# Substitutions in a nanobody against an Smr domain-containing protein

The target is an Smr domain-containing protein from a Chloroflexota bacterium.

Target sequence: MADLGTPGEPVLDLHGLRVAEAVRRTNGFLFGEQARGTISVRIVTGHGTGAVKEAIRELLRGHPAVASARPALRTDAAMLVLLKPPRAGRRP

Starting nanobody, numbered sequentially along the chain: QVQLQESGGGLVQAGGSLRLSCAASGNISSDNPMGWYRQAPGKEREFVAAIRGSDNTYYADSVKGRFTISRDNAKNTVYLQMNSLKPEDTAVYYCASGNLEYWGQGTQVTVSS

Predicted structure:
Amino acid sequence: MADLGTPGEPVLDLHGLRVAEAVRRTNGFLFGEQARGTISVRIVTGHGTGAVKEAIRELLRGHPAVASARPALRTDAAMLVLLKPPRAGRRP
Amino acid sequence: QVQLQESGGGLVQAGGSLRLSCAASGNISSDNPMGWYRQAPGKEREFVAAIRGSDNTYYADSVKGRFTISRDNAKNTVYLQMNSLKPEDTAVYYCASGNLEYWGQGTQVTVSS
């Protein structure tokens, strides 16, 4: 539990994916989690050549569902993302 | 497990200020998201502000510039400084954590005109 993420937080793992597929999956993940009312997620890009990491950083920078994003403290192979809510929830 | 306890609500005149606190118990790191939501009678609960880490913040448009969320990790406490309060800010304010898995009991804020 002592990693840099939130326990139980949704995680998208993009290891081994090509850039185009990583971008597609990230888009679906961000909008899907936003619609559920999720406020934070973690995206794991791996270290690889860095192509997926850079593509995802660029995607997150202007993404309509993303309030802010930053690399995890101890590794830049993961992004910690704060999502914009879709609307106020109906539950306490 | 995380338990959240709000405090600092009350009655205040329009234009006034209040500071809400949310004390958390249990294992909370600065990477855990914390947020404030509010619900007025007969309305859906709405997002107010969120923080992840020390400076990763986001505000609803209706409160931007007037409210500030902050965090003291040493005390496991999140704050909502509410300035320039308006009657439409009247609501029960809830603290939430863990992608809304944990909620406090709520604290009433009433802004008189």

However plausible they seem, all structures and binding effects here are computed, not measured.

## Design 1: N99K

Problem: N99K puts a positive charge in the binder's CDR3. The parent, here the starting nanobody, has no reliable placement on the target, so its contacts are unknown. True or false: variant and parent are predicted to bind about equally?

Solution: False; the variant is predicted to bind worse. Its placement is also uncertain, so no contact explains the loss.

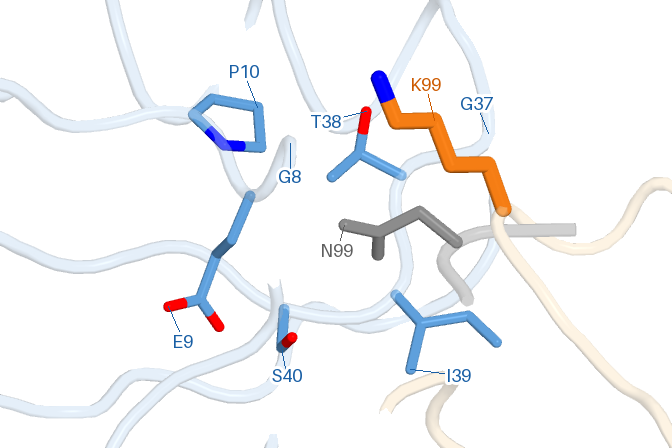
N99K, with the old side chain gray, the new one orange, and target residues including E9, I39 and S40 blue. Only one of the repeated predictions is pictured each time, with dashes for its possible hydrogen bonds; only those that persist from model to model count as bonds in the text.

## Design 2: S29W/D31L

Problem: S29W/D31L makes two polar CDR1 residues hydrophobic, and neither has a known partner. What does this do to the strength of the complex?

Solution: It weakens the modelled complex. The added hydrophobic surface yields no definite binding site.

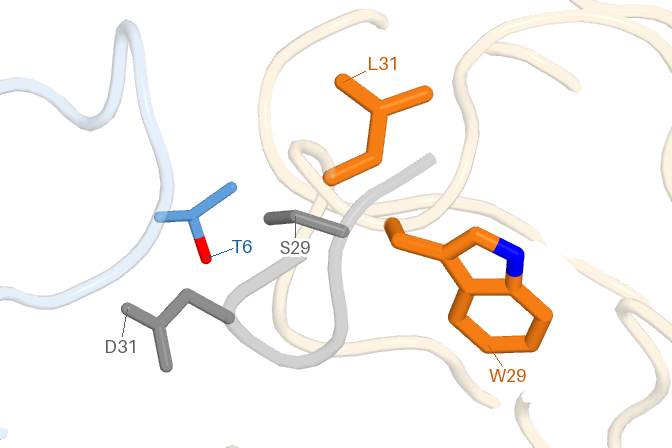
S29W/D31L near target T6, with the parent overlaid on the variant.

## Design 3: N32H/P33Y

Problem: N32H/P33Y brings aromatic rings to two adjacent CDR1 positions whose contacts are unknown. Does it undermine the parent's binding?

Solution: Yes, predicted binding falls, and the nanobody still finds no clear site. The cause remains unexplained.

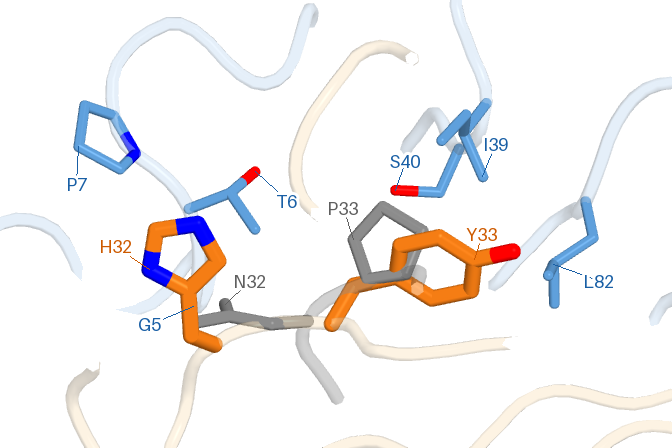
N32H/P33Y with target T6, P7, I39, S40 and L82.

## Design 4: D31E/D55G

Problem: D31E/D55G lengthens an acidic side chain in CDR1 and removes another from CDR2. Does the binder become less sticky toward the target?

Solution: Yes, it is expected to be less sticky. With neither complex well defined, the two effects cannot be separated.

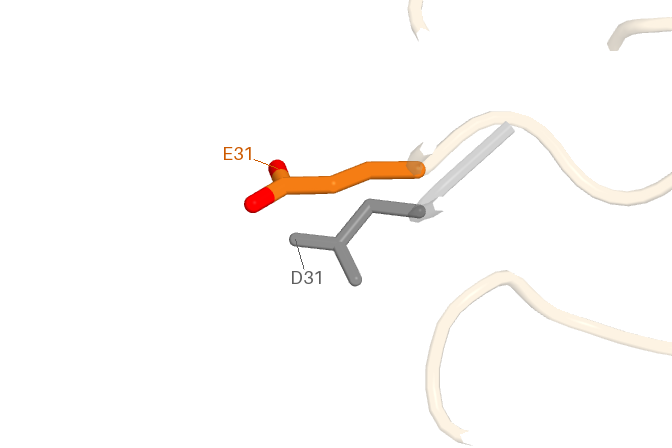
D31E, with the parent overlaid on the variant and no target residue near enough to draw.

## Design 5: D31L/R52W/N56V/Y58W

Problem: D31L in CDR1 joins R52W/N56V/Y58W in CDR2, removing two charges and adding hydrophobic bulk. True or false: predicted binding stays about level with the parent's?

Solution: False; computed binding is worse. No dependable arrangement emerges to show which substitution is responsible.

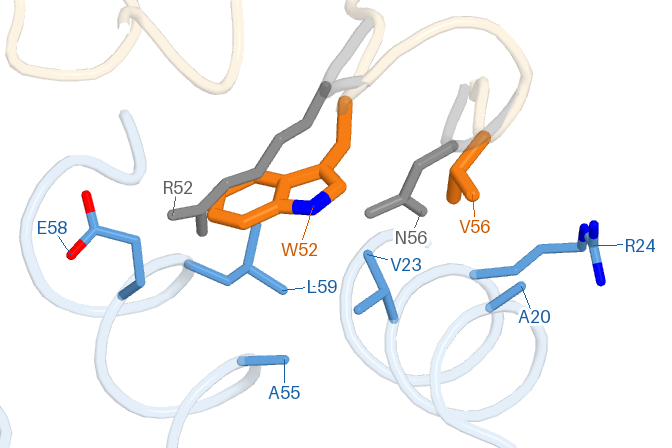
R52W/N56V with target V23, R24, E58 and L59, the parent overlaid on the variant.

## Design 6: D31T/G53F

Problem: D31T/G53F removes a CDR1 charge and replaces a flexible CDR2 glycine with phenylalanine. How does the strength of the complex respond?

Solution: It is predicted to drop. Where the variant sits is unresolved, and so is the reason.

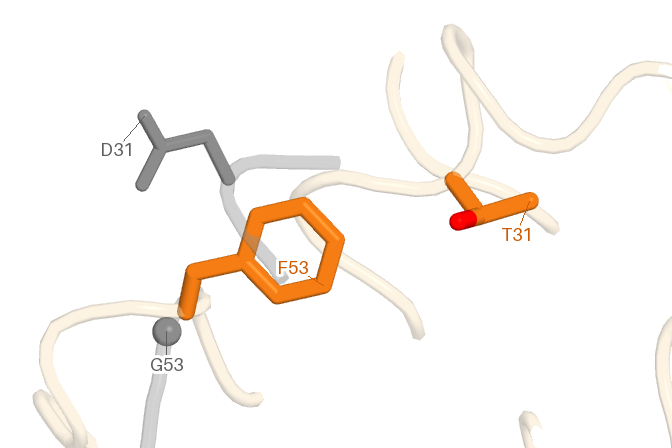
D31T/G53F, with the parent overlaid on the variant and no target residue within drawing range.

## Design 7: P33T/D55E

Problem: P33T/D55E swaps the rigid CDR1 proline for threonine and extends a CDR2 acid by one carbon. Does this undercut the parent?

Solution: Yes, modelled binding weakens, again without trustworthy contacts to interpret.

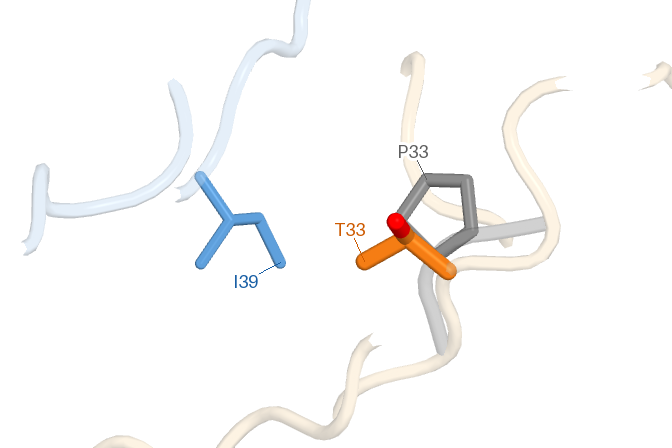
P33T near target I39, with the parent overlaid on the variant.

## Design 8: P33T/Y58L

Problem: P33T now accompanies Y58L, which trades an aromatic CDR2 side chain for a smaller aliphatic one. Is the binder any less sticky?

Solution: No, it is predicted to be about equally sticky. Its position remains uncertain, and the parent is kept.

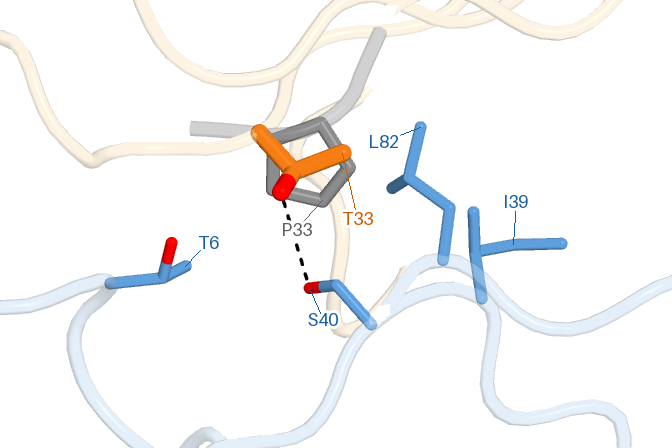
P33T with target T6, I39, S40 and L82.

## Design 9: D31N/Y58L

Problem: D31N/Y58L pairs the same CDR2 leucine with a neutral amide in place of the CDR1 acid. True or false: variant and parent should bind about equally?

Solution: False; the variant is predicted to bind worse, with no settled placement. Every design so far that replaces binder D31 fares worse, which suggests the aspartate is useful, although none changes it alone.

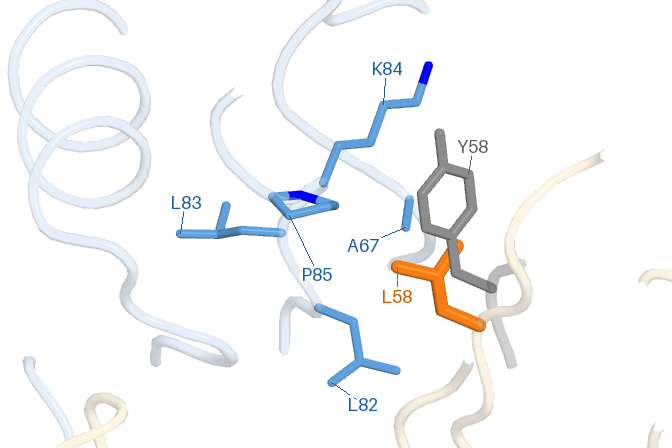
Y58L with target A67, L82, K84 and P85.

## Design 10: N56M

Problem: The parent is still the starting nanobody. N56M replaces a short, polar CDR2 residue of unknown contacts with a longer, nonpolar one. What happens to the strength of the complex?

Solution: The predicted complex becomes far stronger and takes on a well-defined arrangement. Binder M56 lies against target strand residues S68, A69, R70, V81 and L82. Flexible methionine probably moulds to this patch and buries nonpolar surface, whereas asparagine would need hydrogen-bond partners to make up for lost water. Valine here brings no rescue in design 5, perhaps because of its shorter reach or the accompanying substitutions. The N56M variant becomes the parent.

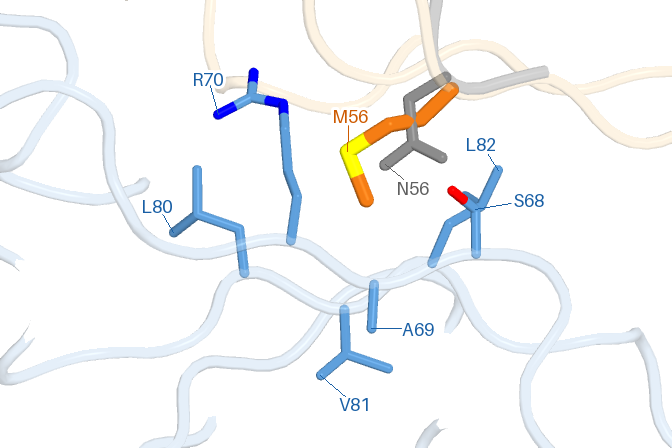
N56M with target S68, A69, R70, L80, V81 and L82.

## Design 11: G35N/L100N

Problem: G35N/L100N installs two asparagines. In the parent, G35 of CDR1 makes no consistent target contact, and L100 of CDR3 only grazes target G37. Does the pair undermine what the parent does well?

Solution: No, it builds on it, with better predicted binding. Binder N35 rests against target I39, while binder N100 brushes target G37 and I39. The new side chain at 35 may fill a gap, and losing a poorly buried leucine may also help. Both substitutions pass into the new parent.

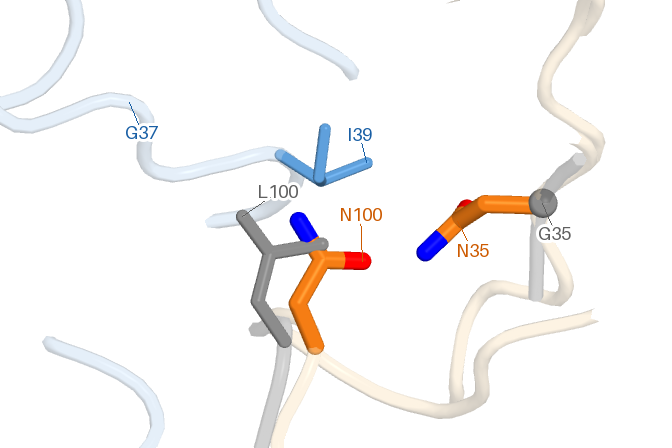
G35N/L100N with target G37 and I39.

## Design 12: I28L/R52A/Y58A/N99L

Problem: I28L/R52A/Y58A/N99L alters all three CDRs. Binder I28 has no regular partner. Binder R52 forms a salt bridge with target E9, lies against S40 and L80, and hydrogen-bonds to the V41 and V81 backbone, though it sits near the target's like-charged R42. Binder Y58 covers target A67, K84 and P85, while binder N99 meets target T38 and hydrogen-bonds to the I39 and S40 backbone. Does the binder lose stickiness?

Solution: Yes, it is predicted to be far less sticky and can no longer be placed reliably. Stripping two large contact side chains and a hydrogen-bonding amide probably removes too much at once, though their individual shares are unknown.

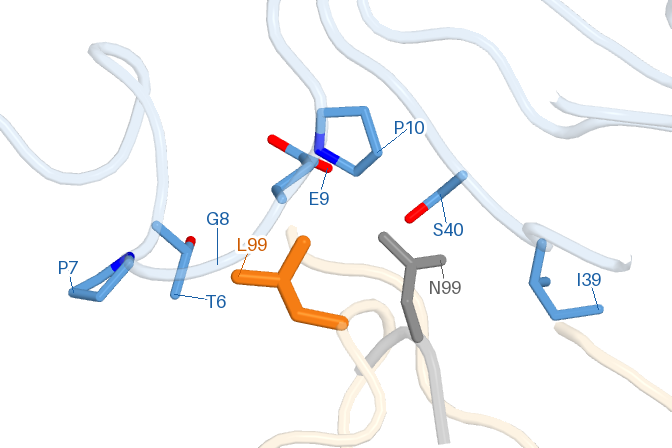
N99L with target P7, G8, E9, I39 and S40.

## Design 13: G98S

Problem: G98S adds a small polar side chain to CDR3, where the glycine just reaches target I39. True or false: the variant's predicted binding roughly matches the parent's?

Solution: False; predicted binding is worse. Binder S98 skims target T6 and P7, and binder P33 gains contact with T6, but binder N99 no longer packs against target T38. The serine may nudge CDR3 out of its preferred shape in this parent.

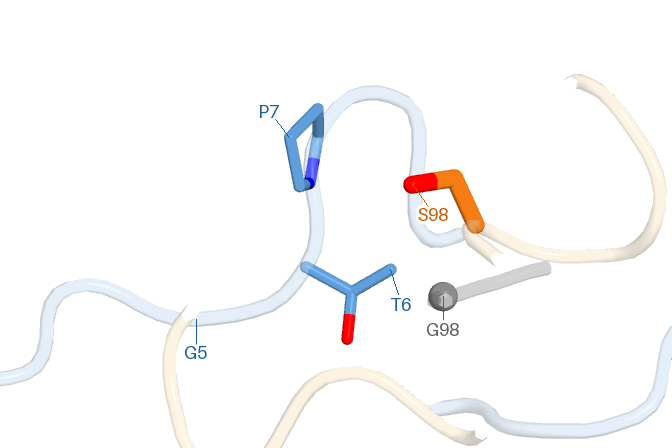
G98S with target G5, T6 and P7.

## Design 14: E101Y

Problem: E101Y puts an aromatic ring in place of a CDR3 glutamate that has no lasting target contact. What does this do to the complex?

Solution: It weakens the computed complex, even though binder Y101 now leans on target P7. The contacts do not explain the loss: an added contact need not be a net gain.

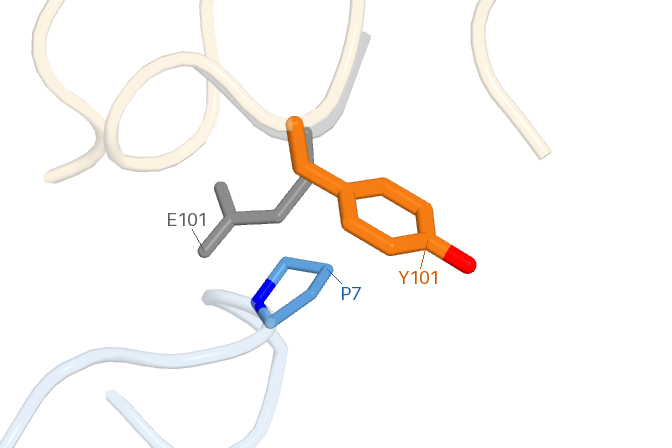
E101Y with target P7.

## Design 15: R52K/G53H/G98R/Y102G

Problem: R52K/G53H/G98R/Y102G changes CDR2 and CDR3. Binder R52 holds target E9 and the V41 and V81 backbone. Binder G53 and G98 lightly touch target R70 and I39, respectively, and binder Y102 has no stable partner. Does this set undermine the parent's hold?

Solution: Yes, predicted binding is far worse, and the defined placement disappears. Lysine keeps the charge but may not reproduce arginine's hydrogen bonds, and bulky replacements for two glycines could crowd the interface. No single cause is isolated.

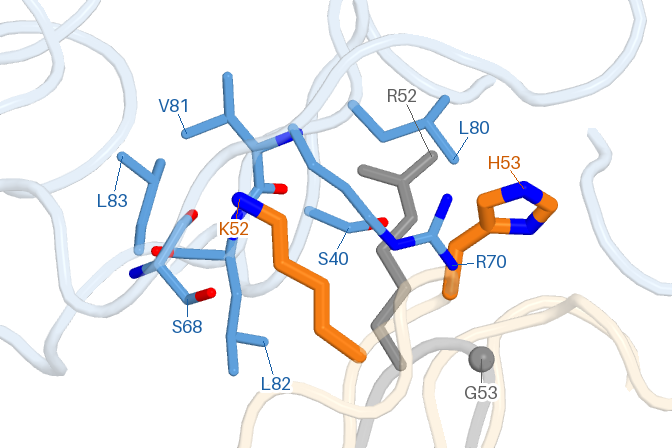
R52K/G53H with target S40, R70, L80 and L82, the variant overlaid on the parent.

## Design 16: N35H/N100G

Problem: N35H/N100G enlarges the binder residue resting on target I39 and removes the side chain from the one brushing target G37 and I39. Does the binder become less sticky?

Solution: Yes, it is modelled as less sticky. Binder H35 scarcely reaches target I39, and binder G100 keeps no regular contact. Binder P33 gains target T6, but binder D55 stops packing against target R70. The asparagine pair seems to fit this target loop better.

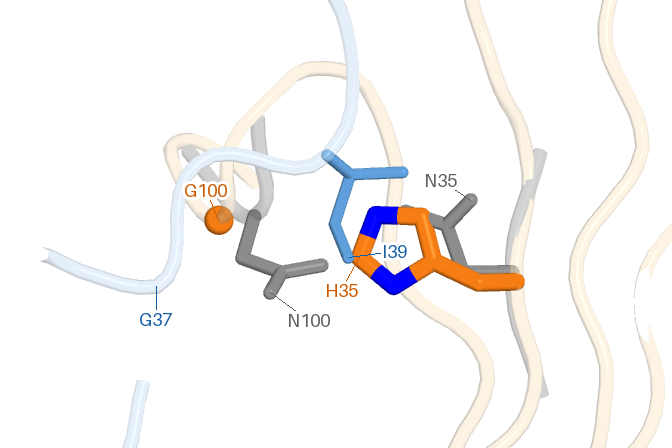
N35H/N100G with target G37 and I39.

## Design 17: G98K

Problem: G98K places a long, positive side chain where the CDR3 glycine grazes target I39. True or false: variant and parent are expected to bind about equally?

Solution: False; the variant is expected to bind worse. Binder K98 makes only a glancing contact with target P7 and finds no salt bridge. Like serine in design 13, it may sacrifice glycine's backbone freedom for little return.

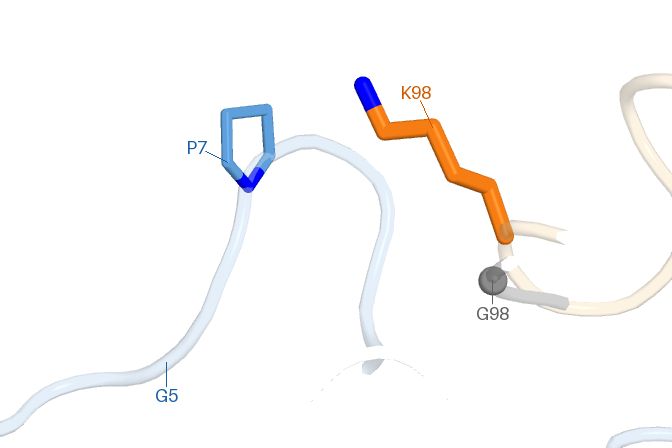
G98K with target G5 and P7.

## Design 18: N32Y/N35G

Problem: N32Y/N35G changes two CDR1 asparagines, which lie against target T6 and I39, respectively. How is the strength of the complex affected?

Solution: Predicted strength falls. Binder Y32 spans target T6 and P7, but binder G35 loses target I39. Elsewhere, binder P33 and N100 gain packing against target T6 and I39, respectively, while binder D55 loses its packing against target R70. The result fits a useful role for binder N35, although the tyrosine could also be at fault.

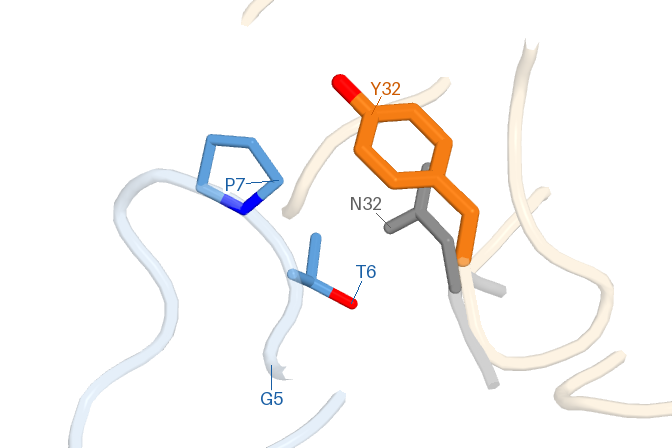
N32Y with target G5, T6 and P7.

## Design 19: R52L/T57M/G98S/E101Y

Problem: The parent still carries G35N/N56M/L100N and now receives R52L/T57M/G98S/E101Y. Binder R52 bridges to target E9 and bonds to the target backbone, close to the target's positive R42. Binder T57 grazes target A67 and L82, binder G98 grazes target I39, and binder E101 has no consistent partner. Does the combination undermine what the parent does well?

Solution: No, it improves predicted binding and is carried forward. Binder L52 nestles against target S40 and L82, and binder M57 brushes L82. In CDR3, S98 skims target P7 and G8, Y101 rests on P7, and N100 gains a hydrogen bond to the target's G37 backbone. Binder N32 loses its packing with target T6, as does binder M56 with target L80 and V81.

Leucine may offset the lost salt bridge and hydrogen bonds by preserving packing while relieving repulsion from target R42, but it is never tested alone. G98S and E101Y each weaken predicted binding alone, so either their effects depend on context or the CDR2 substitutions outweigh them.

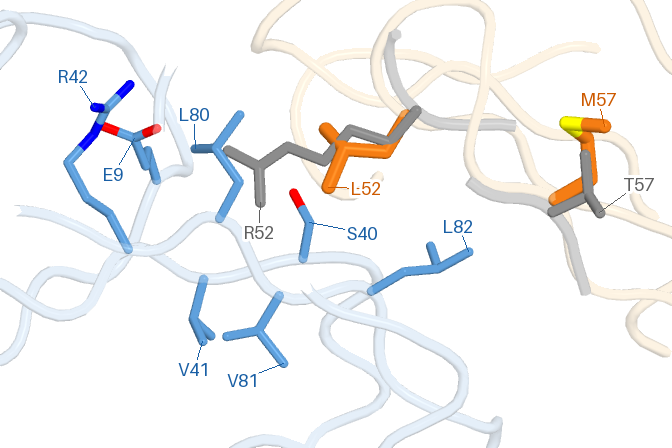
R52L/T57M with target E9, S40, R42, L80 and L82.

## What this target wants from a binder

The best design overall is design 19. It carries G35N/R52L/N56M/T57M/G98S/L100N/E101Y and is predicted to bind far better than the starting nanobody, through a well-defined interface.

Final sequence: QVQLQESGGGLVQAGGSLRLSCAASGNISSDNPMNWYRQAPGKEREFVAAILGSDMMYYADSVKGRFTISRDNAKNTVYLQMNSLKPEDTAVYYCASSNNYYWGQGTQVTVSS

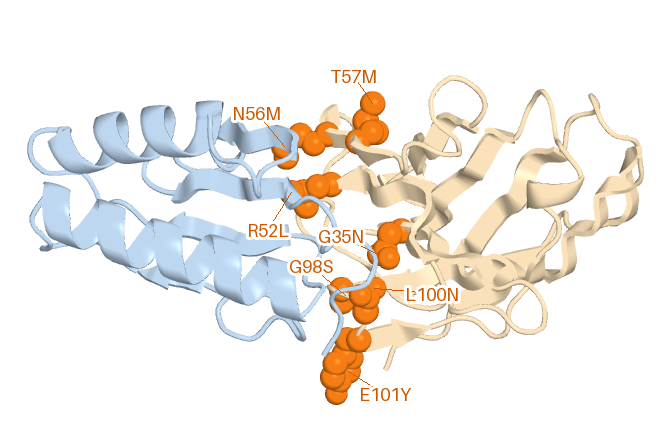
The final complex, with the target pale blue, the binder pale orange, and side chains that differ from the start as orange spheres.

The predictions favor nonpolar packing on the target's strands. The clearest evidence is for methionine at binder position 56, against target S68, A69 and R70. Nearby, binder L52 covers target S40 and L82, binder Y58 lays its aromatic side chain on target A67, K84 and P85, and framework F47 also meets P85. Two binder acids complement the target's arginines, with D31 forming a salt bridge to R42 and D55 to R70.

Along the target's loops, the predictions mostly favor compact side chains and hydrogen bonds to the backbone. Binder P33 and N35 sit against target I39, binder N99 bonds to target G8, I39 and S40, and binder N100 bonds to target G37. Binder Y101 adds a ring against target P7, but is supported only in combination.

The predictions argue against replacing binder D31, stripping positions 52, 58 and 99 together, or putting long positive side chains at 98. Much of that evidence comes from grouped substitutions. They also give no support to scattering bulky hydrophobic residues across the CDRs, since the largest modelled gain comes from one flexible side chain at a suitable patch.